# Designing an antibody Fv against a bacterial DUF2249 domain

A surface that mixes exposed aromatic rings with flexible polar side chains poses a double problem: a binder must cover the rings with nonpolar groups while supplying hydrogen bonds to whichever amides and carboxylates it buries. The largely helical site considered here, on a bacterial DUF2249 domain-containing protein, is such a surface. All structures and binding changes described below are computational predictions, not experimental observations.

Target sequence: MNQQTFRANIDVRSIRPQERHPLIFRTFYELEPGEALLLTNDHDPKPLYYQFQQEQGENFNWQYLEEGPEIWQVQISKLG

Starting Fv: VH: QVQLVQSGGGVVQPGRSLKLSCLASGYPFAYYAMNWVKQRPGRGLEWIGRIIVGGGSTHYNQDFKDRFTISRDKSKNTLYLQMNSLRPEDTAVYYCARIYLLALADWGQGTLVTVSS VL: DIQMTQSPSTLSASVGDRVTITCKASENILFLLSWYQQKPGKAPKLLIYGASNLQTGVPSRFSGSGSGTDFTLTISSLQPDDFATYYCGQLLELPYTFGQGTKVEVK

The two are predicted to dock like this:
Amino acid sequence: MNQQTFRANIDVRSIRPQERHPLIFRTFYELEPGEALLLTNDHDPKPLYYQFQQEQGENFNWQYLEEGPEIWQVQISKLG
Amino acid sequence: QVQLVQSGGGVVQPGRSLKLSCLASGYPFAYYAMNWVKQRPGRGLEWIGRIIVGGGSTHYNQDFKDRFTISRDKSKNTLYLQMNSLRPEDTAVYYCARIYLLALADWGQGTLVTVSS
Amino acid sequence: DIQMTQSPSTLSASVGDRVTITCKASENILFLLSWYQQKPGKAPKLLIYGASNLQTGVPSRFSGSGSGTDFTLTISSLQPDDFATYYCGQLLELPYTFGQGTKVEVK
Repeated sequence: MNQQTFRANIDVRSIRPQERHPLIFRTFYELEPGEALLLTNDHDPKPLYYQFQQEQGENFNWQYLEEGPEIWQVQISKLG
Repeated sequence: QVQLVQSGGGVVQPGRSLKLSCLASGYPFAYYAMNWVKQRPGRGLEWIGRIIVGGGSTHYNQDFKDRFTISRDKSKNTLYLQMNSLRPEDTAVYYCARIYLLALADWGQGTLVTVSS
Repeated sequence: DIQMTQSPSTLSASVGDRVTITCKASENILFLLSWYQQKPGKAPKLLIYGASNLQTGVPSRFSGSGSGTDFTLTISSLQPDDFATYYCGQLLELPYTFGQGTKVEVK
């Protein structure tokens, strides 16, 4: 039994830069409260964290699952 | 392309109210926070506040919190600024704006509000 | 509140000049600084986001640098279209704040 169920896995390493933001934010918008997406990157996606703050305020949770150096993974959960 | 088309300005006497509108197109309006920015004649830019995604929580610059209210109608893709108890120092151009990629990337054309007797 | 201080307030320059505008934040704003251009009667136009990233459609003669508290906008070779007022802005912390502007005018 998984403690957290991911509704989507987004590996940005395989996505064109200009397509990343629209895909990530559409996916997050479509989550129900309590659901999460998993984001995978080859670098710390810290700029995305600030984009979530600017768009969502405090309505999200950000948890690193893997912190590099080669693979970075973040769980992004919808709170409200 | 992203467009923010503003309306609702004008000349009003002190103590009156106005409601500004900002009609959005070219992007999924409901997915993004929206912001209002003030610019007094010959002066710099001043952030008024925002309305965030989801339940529509709002955050304000302290200078405006008591008199200005931000709202939106997702079904009409329209952002609003309700301005009450207007004062001469509220004379300014008011911009709606959307943050994209860490900056205010998309701006409306501005709406002039003039408060004078 | 985070105060943003630009210098100079006014800058006289000729076409072809290298122009440098600075912006200082009263607190560390990381890389969350943007630069805007504004011409009379028009809305601000985004030039640089995230301190150093060029917005789509902005000429490559514009560049941004810096992090933390000290930031610079550079125009490598000023063109006639570049006479305008320039603002920096921080989007790290509410209230979002802007510099007072730098007017670049014909020498």

Numbering runs sequentially along each chain rather than following an antibody scheme. Binder residues are marked HC (heavy chain) or LC (light chain), and unmarked residues belong to the target. Initially, HC CDR1 meets His21, Arg26 and Tyr29, HC CDR2 and CDR3 reach the polar stretch around Gln54, and the LC gathers around Tyr50. Each mutant is built from, and compared with, the working design, the best found up to that point.

## 1. HC Y31L + G55I + L101S

The mutant HC Y31L + G55I + L101S ranks far higher than the starting design. In CDR1, HC Leu31 keeps the tyrosine's contacts with Arg26 and Tyr29, adds Phe25 and makes a backbone hydrogen bond to Gln56. In CDR2, HC Ile55 reaches Asn59, where glycine had no steady partner. In CDR3, HC Ser101 trades leucine's contact with His21 for a backbone hydrogen bond to Glu55.

Nearby, HC His59 gains a hydrogen bond to Glu58, while HC Ala33 and HC Val53 lose theirs to Glu55 and HC Val53 leaves Tyr29. Leucine may fit better between the target's rings, but no mutation can be credited individually. All three enter the working design.

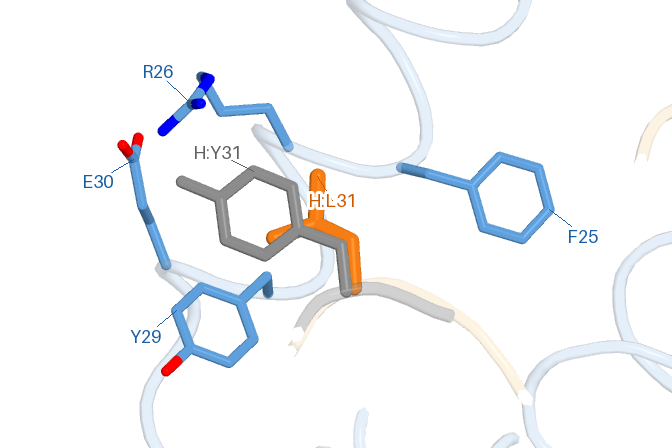
HC Y31L beside Phe25, Arg26 and Tyr29, with the old side chain gray, the new one orange and target residues blue. Dashes in these pictures mark polar contacts in a single prediction; the text goes by what most predictions agree on, which may be fewer bonds.

## 2. LC L91G

With LC L91G, in CDR3, predicted affinity is higher. Glycine gives up leucine's side-chain contact with Gln54 but retains the backbone hydrogen bond, and HC Tyr32 gains contact with Phe25. Removing bulk beside a polar residue plausibly lets the Fv settle more closely. The mutation is carried forward.

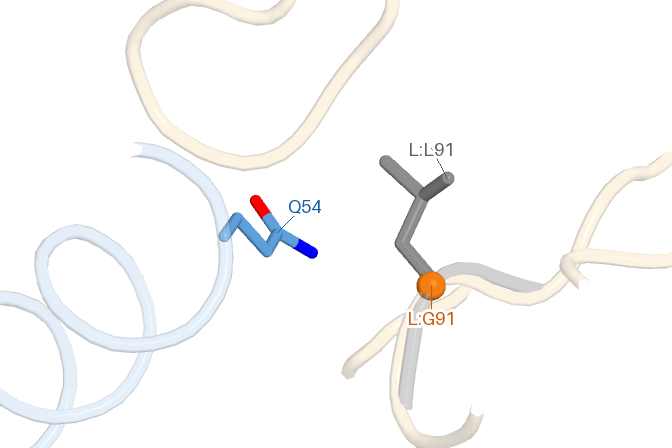
LC L91G beside Gln54.

## 3. HC G54L + L102P + LC Y96H

Combining HC G54L + L102P + LC Y96H gives a mutant predicted to bind much more weakly. HC Leu102 lay against Tyr50 and Gln51, whereas proline only grazes Gln51. HC Leu54 adds only marginal contacts with Asn59 and Lys78 to glycine's with Tyr29, and LC His96 remains at the fringe of Gln54. Despite new contacts from HC Ile99 and HC Ser101, HC Tyr32 leaves Phe25 and HC Arg50 loses its bond to Gln54. Uncovering Tyr50 may contribute, and the working design stands.

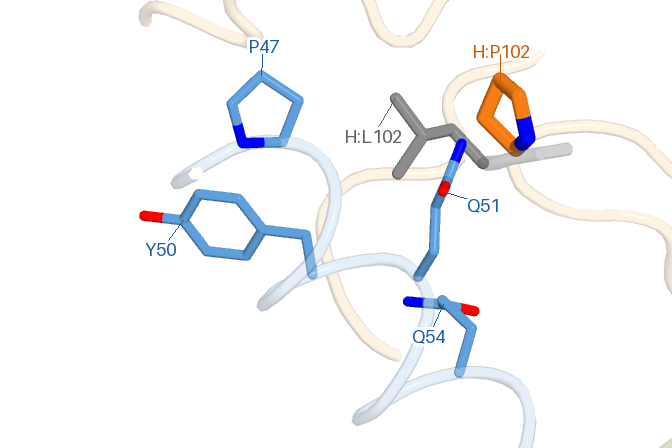
HC L102P with Pro47, Tyr50, Gln51 and Gln54.

## 4. LC Y96A

On its own, LC Y96A is predicted to be very harmful. The CDR3 tyrosine merely brushes Gln54, and alanine has no steady contact. HC Ile99 gains Glu55, while HC Tyr32 loses Phe25. So little direct contact hardly explains the penalty; the ring may instead brace the junction between the variable domains. Tyrosine stays.

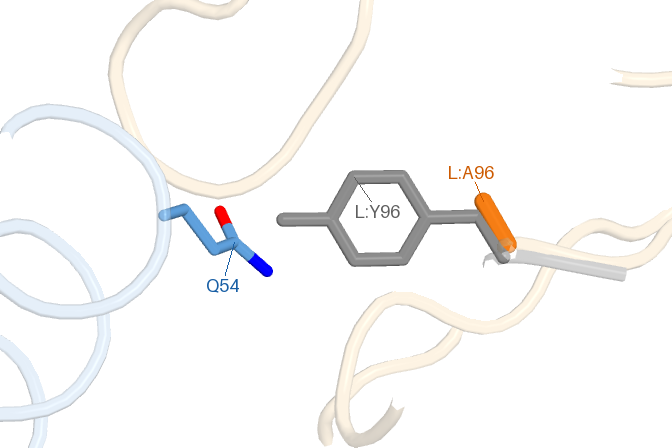
LC Y96A near Gln54.

## 5. HC L102I + LC L32G + L92I

The mutant HC L102I + LC L32G + L92I ranks far lower. Both isoleucines preserve the leucines' contacts and also engage Gln54, the LC one through a backbone hydrogen bond. LC Gly32, however, loses leucine's hold on Tyr50. HC CDR1 also shifts, gaining Glu55 contacts while HC Ala30, HC Leu31 and HC Tyr32 lose Tyr29, Arg26 and Phe25, respectively. New polar contacts apparently cannot offset the lost packing, and the mutant is discarded.

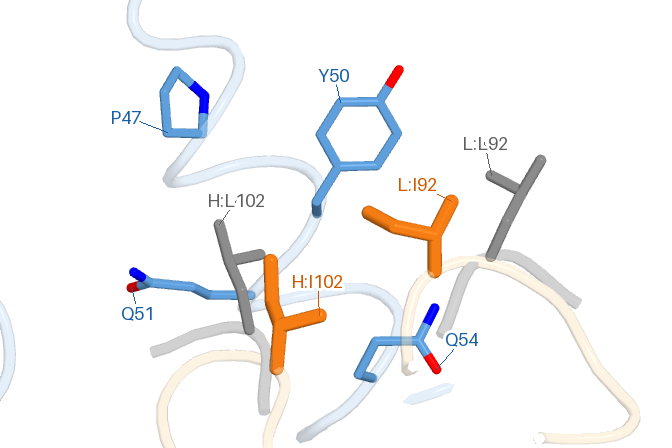
HC L102I and LC L92I with Pro47, Tyr50, Gln51 and Gln54.

## 6. HC L31K + Y32R + Y100F

By the model, HC L31K + Y32R + Y100F is much less likely to bind. No reliable complex emerges, so only the old contacts are known: HC Leu31 covered Phe25, Arg26 and Tyr29, HC Tyr32 met His21 and Phe25, and HC Tyr100 met His21. Placing positive charges on an aromatic patch beside Arg26 is a plausible liability, though unproven. None is retained.

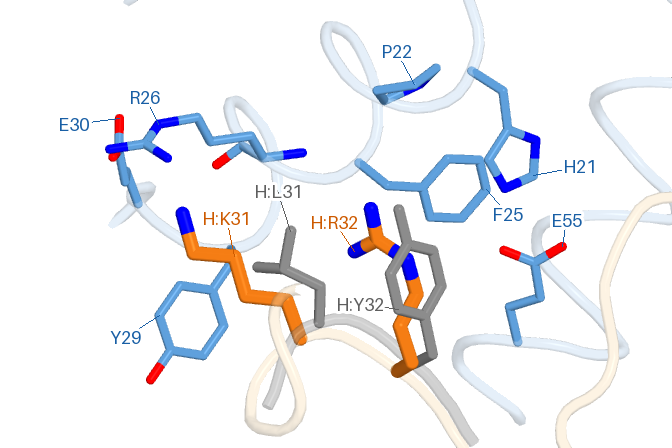
HC L31K and Y32R, laid onto the earlier pose, near His21, Phe25, Arg26 and Tyr29.

## 7. HC Y100V

Predicted affinity is much lower with HC Y100V. Valine still touches His21 from CDR3, but HC Tyr32 loses Phe25. A short, branched side chain probably cannot match a broad ring, either against the imidazole or in supporting neighboring loops. The working design keeps tyrosine.

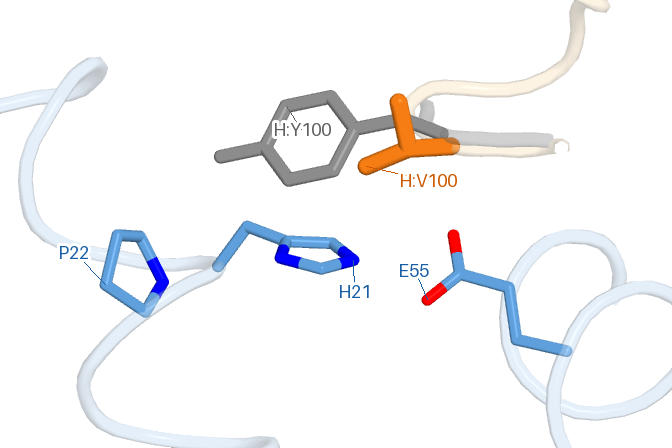
HC Y100V with His21, Pro22 and Glu55.

## 8. LC L33V

LC L33V is predicted to be harmless, ranking about level with the working design. Neither side chain at this CDR1 position makes steady target contact, and the domain presumably tolerates a smaller hydrophobic residue. With no clear gain, leucine remains.

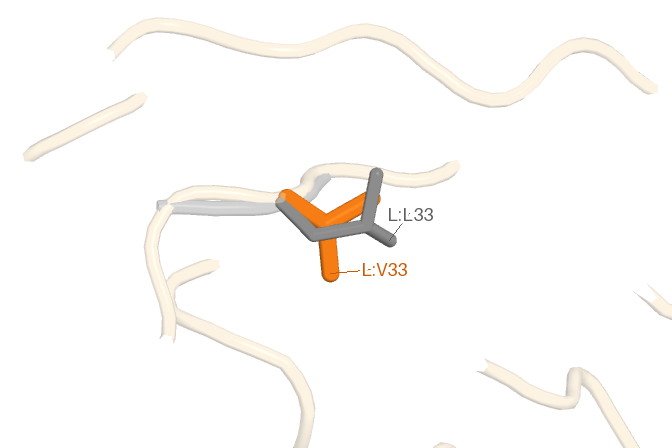
LC L33V, with no target residue close enough to be drawn.

## 9. HC A30G + I52L + L102N

The mutant HC A30G + I52L + L102N is predicted to bind far more weakly, and the model cannot place it confidently. Previously, HC Ala30 touched Tyr29, HC Ile52 lay over Gln56 and Gly57, and HC Leu102 met Tyr50 and Gln51. Deleting a methyl group, moving a branch and introducing an amide could each disturb packing. All three are dropped.

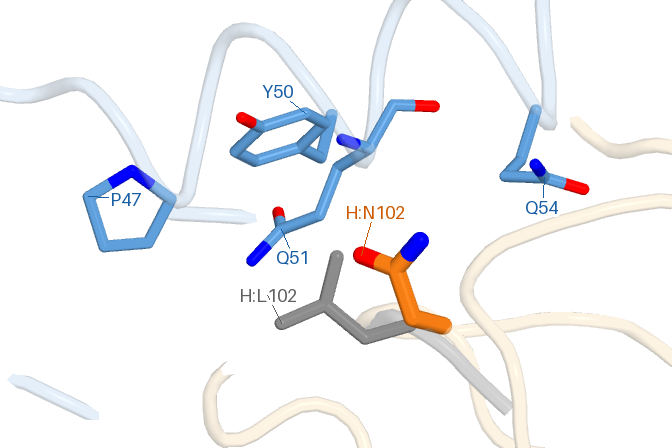
HC L102N with Pro47, Tyr50, Gln51 and Gln54.

## 10. HC Y100S

Introducing HC Y100S is predicted to be strongly harmful. Serine loses tyrosine's contact with His21, and HC Ser101 loses its bond to Glu55, which HC Tyr32 and HC Ala33 engage instead. Together with the valine mutant, this suggests that neither a hydroxyl nor a small hydrophobic group replaces the ring. Tyrosine is again kept.

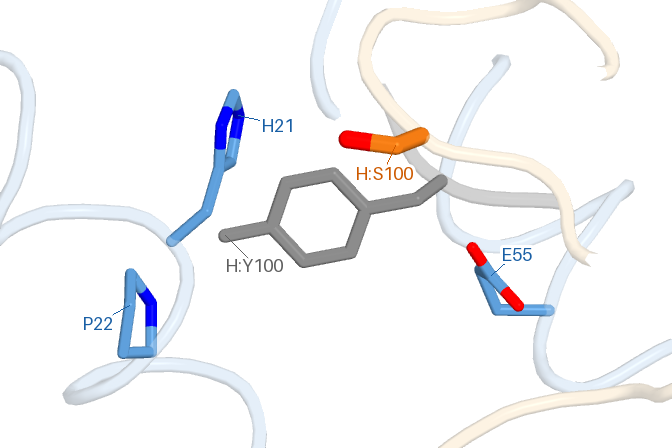
HC Y100S with His21, Pro22 and Glu55.

## 11. HC Y100L + L102R + LC Y96F

The combination HC Y100L + L102R + LC Y96F ranks far lower and yields no dependable binding geometry. It removes the ring that met His21, puts a charge where leucine met Tyr50 and Gln51, and deletes a hydroxyl from the residue bordering Gln54. The first two seem the larger chemical changes, but their effects cannot be separated. The working design is unchanged.

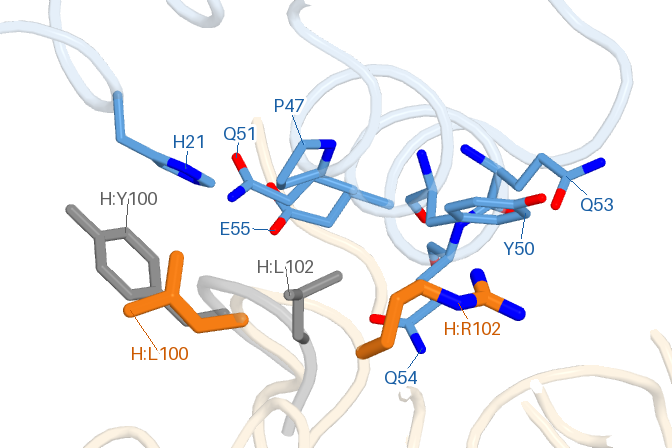
HC L102R and Y100L, laid onto the earlier pose, near His21, Tyr50 and Gln51.

## 12. HC A103V

HC A103V makes the Fv far less likely to bind, by the model. The CDR3 alanine only skims Gln54, and the mutant's placement is uncertain. Target contacts do not explain this; the added methyl groups may crowd the loop from within. Alanine stays.

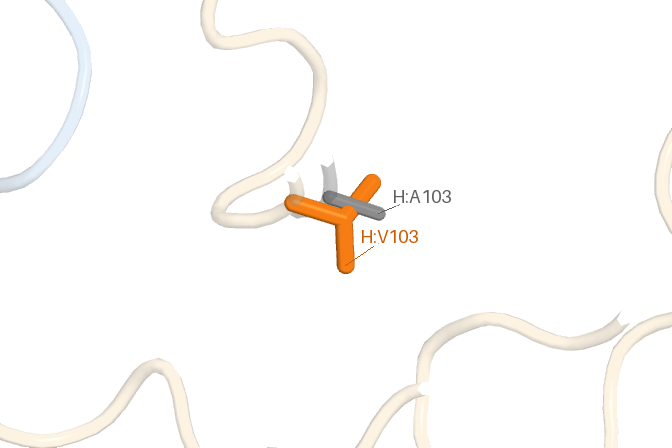
HC A103V, laid onto the earlier pose, with no target residue close enough to be drawn.

## 13. HC G54M + I55T + LC F31V

For HC G54M + I55T + LC F31V, predicted affinity is much lower. HC Met54 reaches Phe28, Tyr29 and Lys78, where glycine only grazed Tyr29, and HC Thr55 preserves the Asn59 contact. LC Val31, though, loses phenylalanine's contacts with Pro47 and Tyr50. HC Tyr32 moves from Phe25 to Glu55, HC Ala33 bonds to Glu55, and HC Arg50 releases Gln54. Lost aromatic packing may outweigh methionine's reach, and the mutant is set aside.

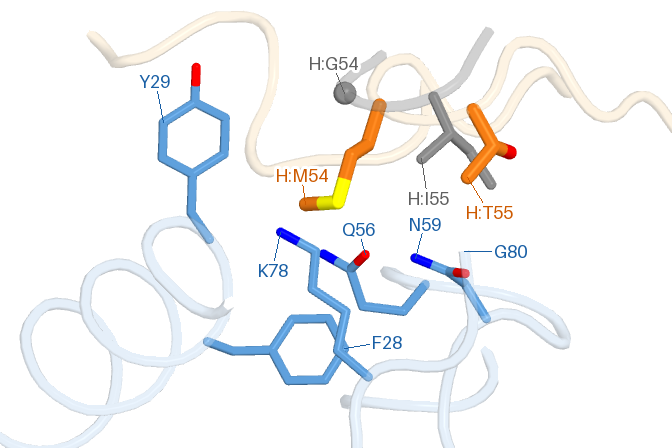
HC G54M and I55T with Phe28, Tyr29, Asn59 and Lys78.

## 14. HC L102S

With HC L102S alone, the Fv is predicted to bind much more weakly, and no trustworthy complex forms in the model. Serine is probably too small and polar to replace leucine against Tyr50 and Gln51. This isolates a position previously changed only in combination, and leucine is retained.

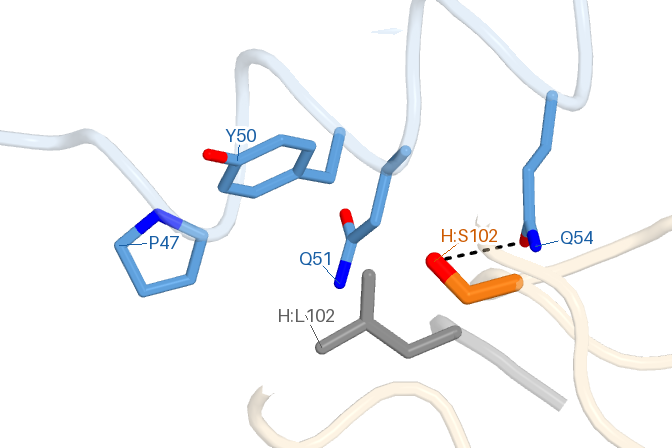
HC L102S with Pro47, Tyr50, Gln51 and Gln54.

## 15. HC R50K

The CDR2 mutant HC R50K ranks lower. Arginine hydrogen-bonds to the backbones of Gln53 and Gln54, whereas lysine holds only Gln54. Since the charge is conserved, the guanidinium group's ability to bridge neighboring carbonyls at a helix end probably matters. Arginine remains.

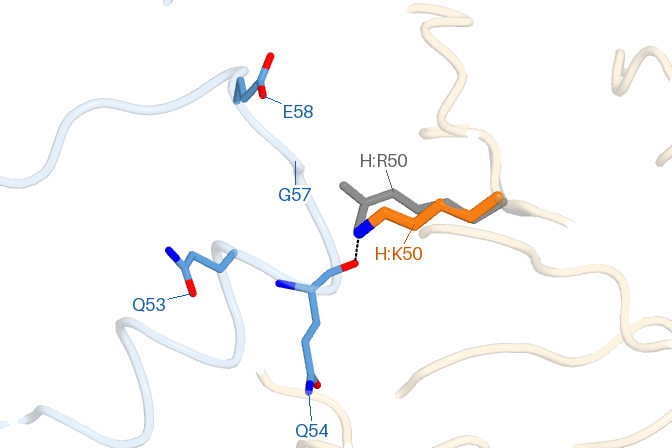
HC R50K with Gln53, Gln54, Gly57 and Glu58.

## 16. HC I52L + I99T + LC L92R

Together, HC I52L + I99T + LC L92R are predicted to be very harmful, leaving the complex poorly defined. The original side chains covered Gln56 and Gly57, Gln54, and Tyr50, respectively. Making the latter two positions polar may undermine the nonpolar cover around the helix, though no single cause is established. None is adopted.

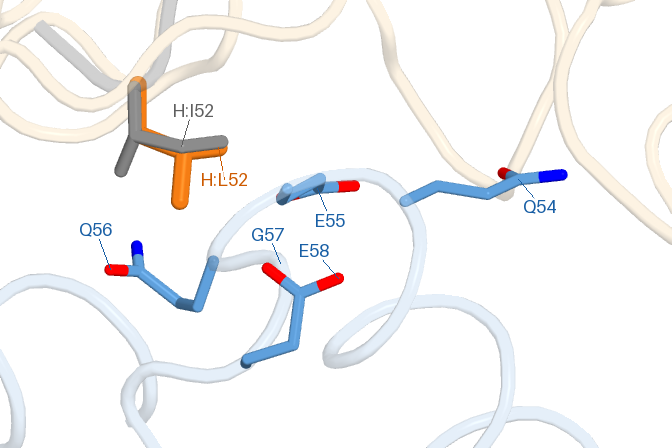
HC I52L, laid onto the earlier pose, near Gln56 and Gly57.

## 17. HC A30W + Y32Q + Y100Q

The mutant HC A30W + Y32Q + Y100Q ranks much lower. HC Trp30 adds a hydrogen bond to alanine's contact with Tyr29, and HC Gln100 still meets His21, but HC Gln32 abandons His21 and Phe25 for Glu55. HC Leu31 loses Arg26, while HC Ala33 and HC Ile55 gain contacts. Flexible amides seem poor substitutes for these rings, and the working design stands.

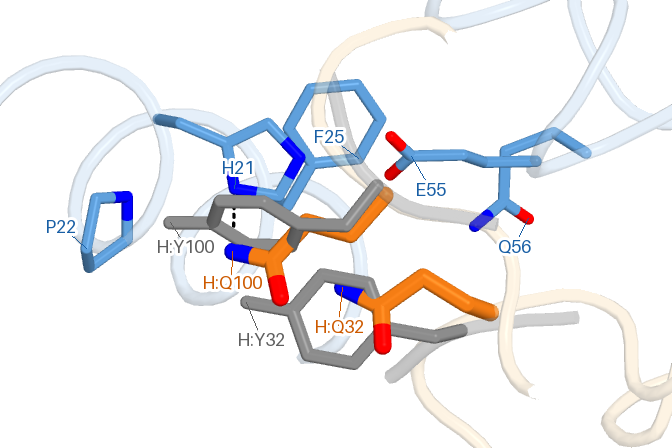
HC Y32Q and Y100Q with His21, Phe25 and Glu55.

## The resulting design and the needs of the site

The best design is the second mutant, carrying HC Y31L + G55I + L101S + LC L91G. It ranks far higher than the start, and its interface is predicted with confidence.

Final Fv: VH: QVQLVQSGGGVVQPGRSLKLSCLASGYPFALYAMNWVKQRPGRGLEWIGRIIVGIGSTHYNQDFKDRFTISRDKSKNTLYLQMNSLRPEDTAVYYCARIYSLALADWGQGTLVTVSS VL: DIQMTQSPSTLSASVGDRVTITCKASENILFLLSWYQQKPGKAPKLLIYGASNLQTGVPSRFSGSGSGTDFTLTISSLQPDDFATYYCGQGLELPYTFGQGTKVEVK

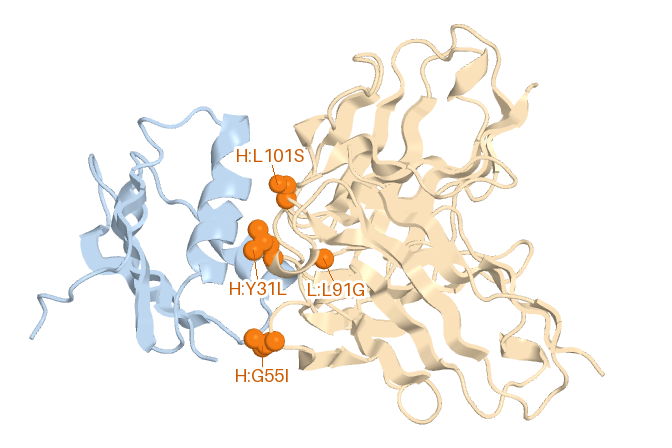
The final complex, with the target pale blue, the binder pale orange and side chains differing from the start as orange spheres.

The predictions favor nonpolar cover for both aromatic patches. HC Leu31, HC Tyr32 and HC Tyr100 serve His21, Phe25 and Tyr29, while HC Leu102, LC Leu30, LC Phe31, LC Leu32 and LC Leu92 surround Tyr50. Among these, single mutants support only HC Tyr100 and HC Leu102 individually.

Along the polar stretch, the model favors HC Arg50 bridging the Gln53 and Gln54 backbones, and a side-chain-free LC Gly91 bonding to Gln54. HC Ser101, HC His59 and HC Ile55 complete this edge at Glu55, Glu58 and Asn59. The predictions argue against shrinking the large side chains over the rings or making them polar, and against trimming LC Tyr96 or enlarging HC Ala103, however slight their direct contact with the target.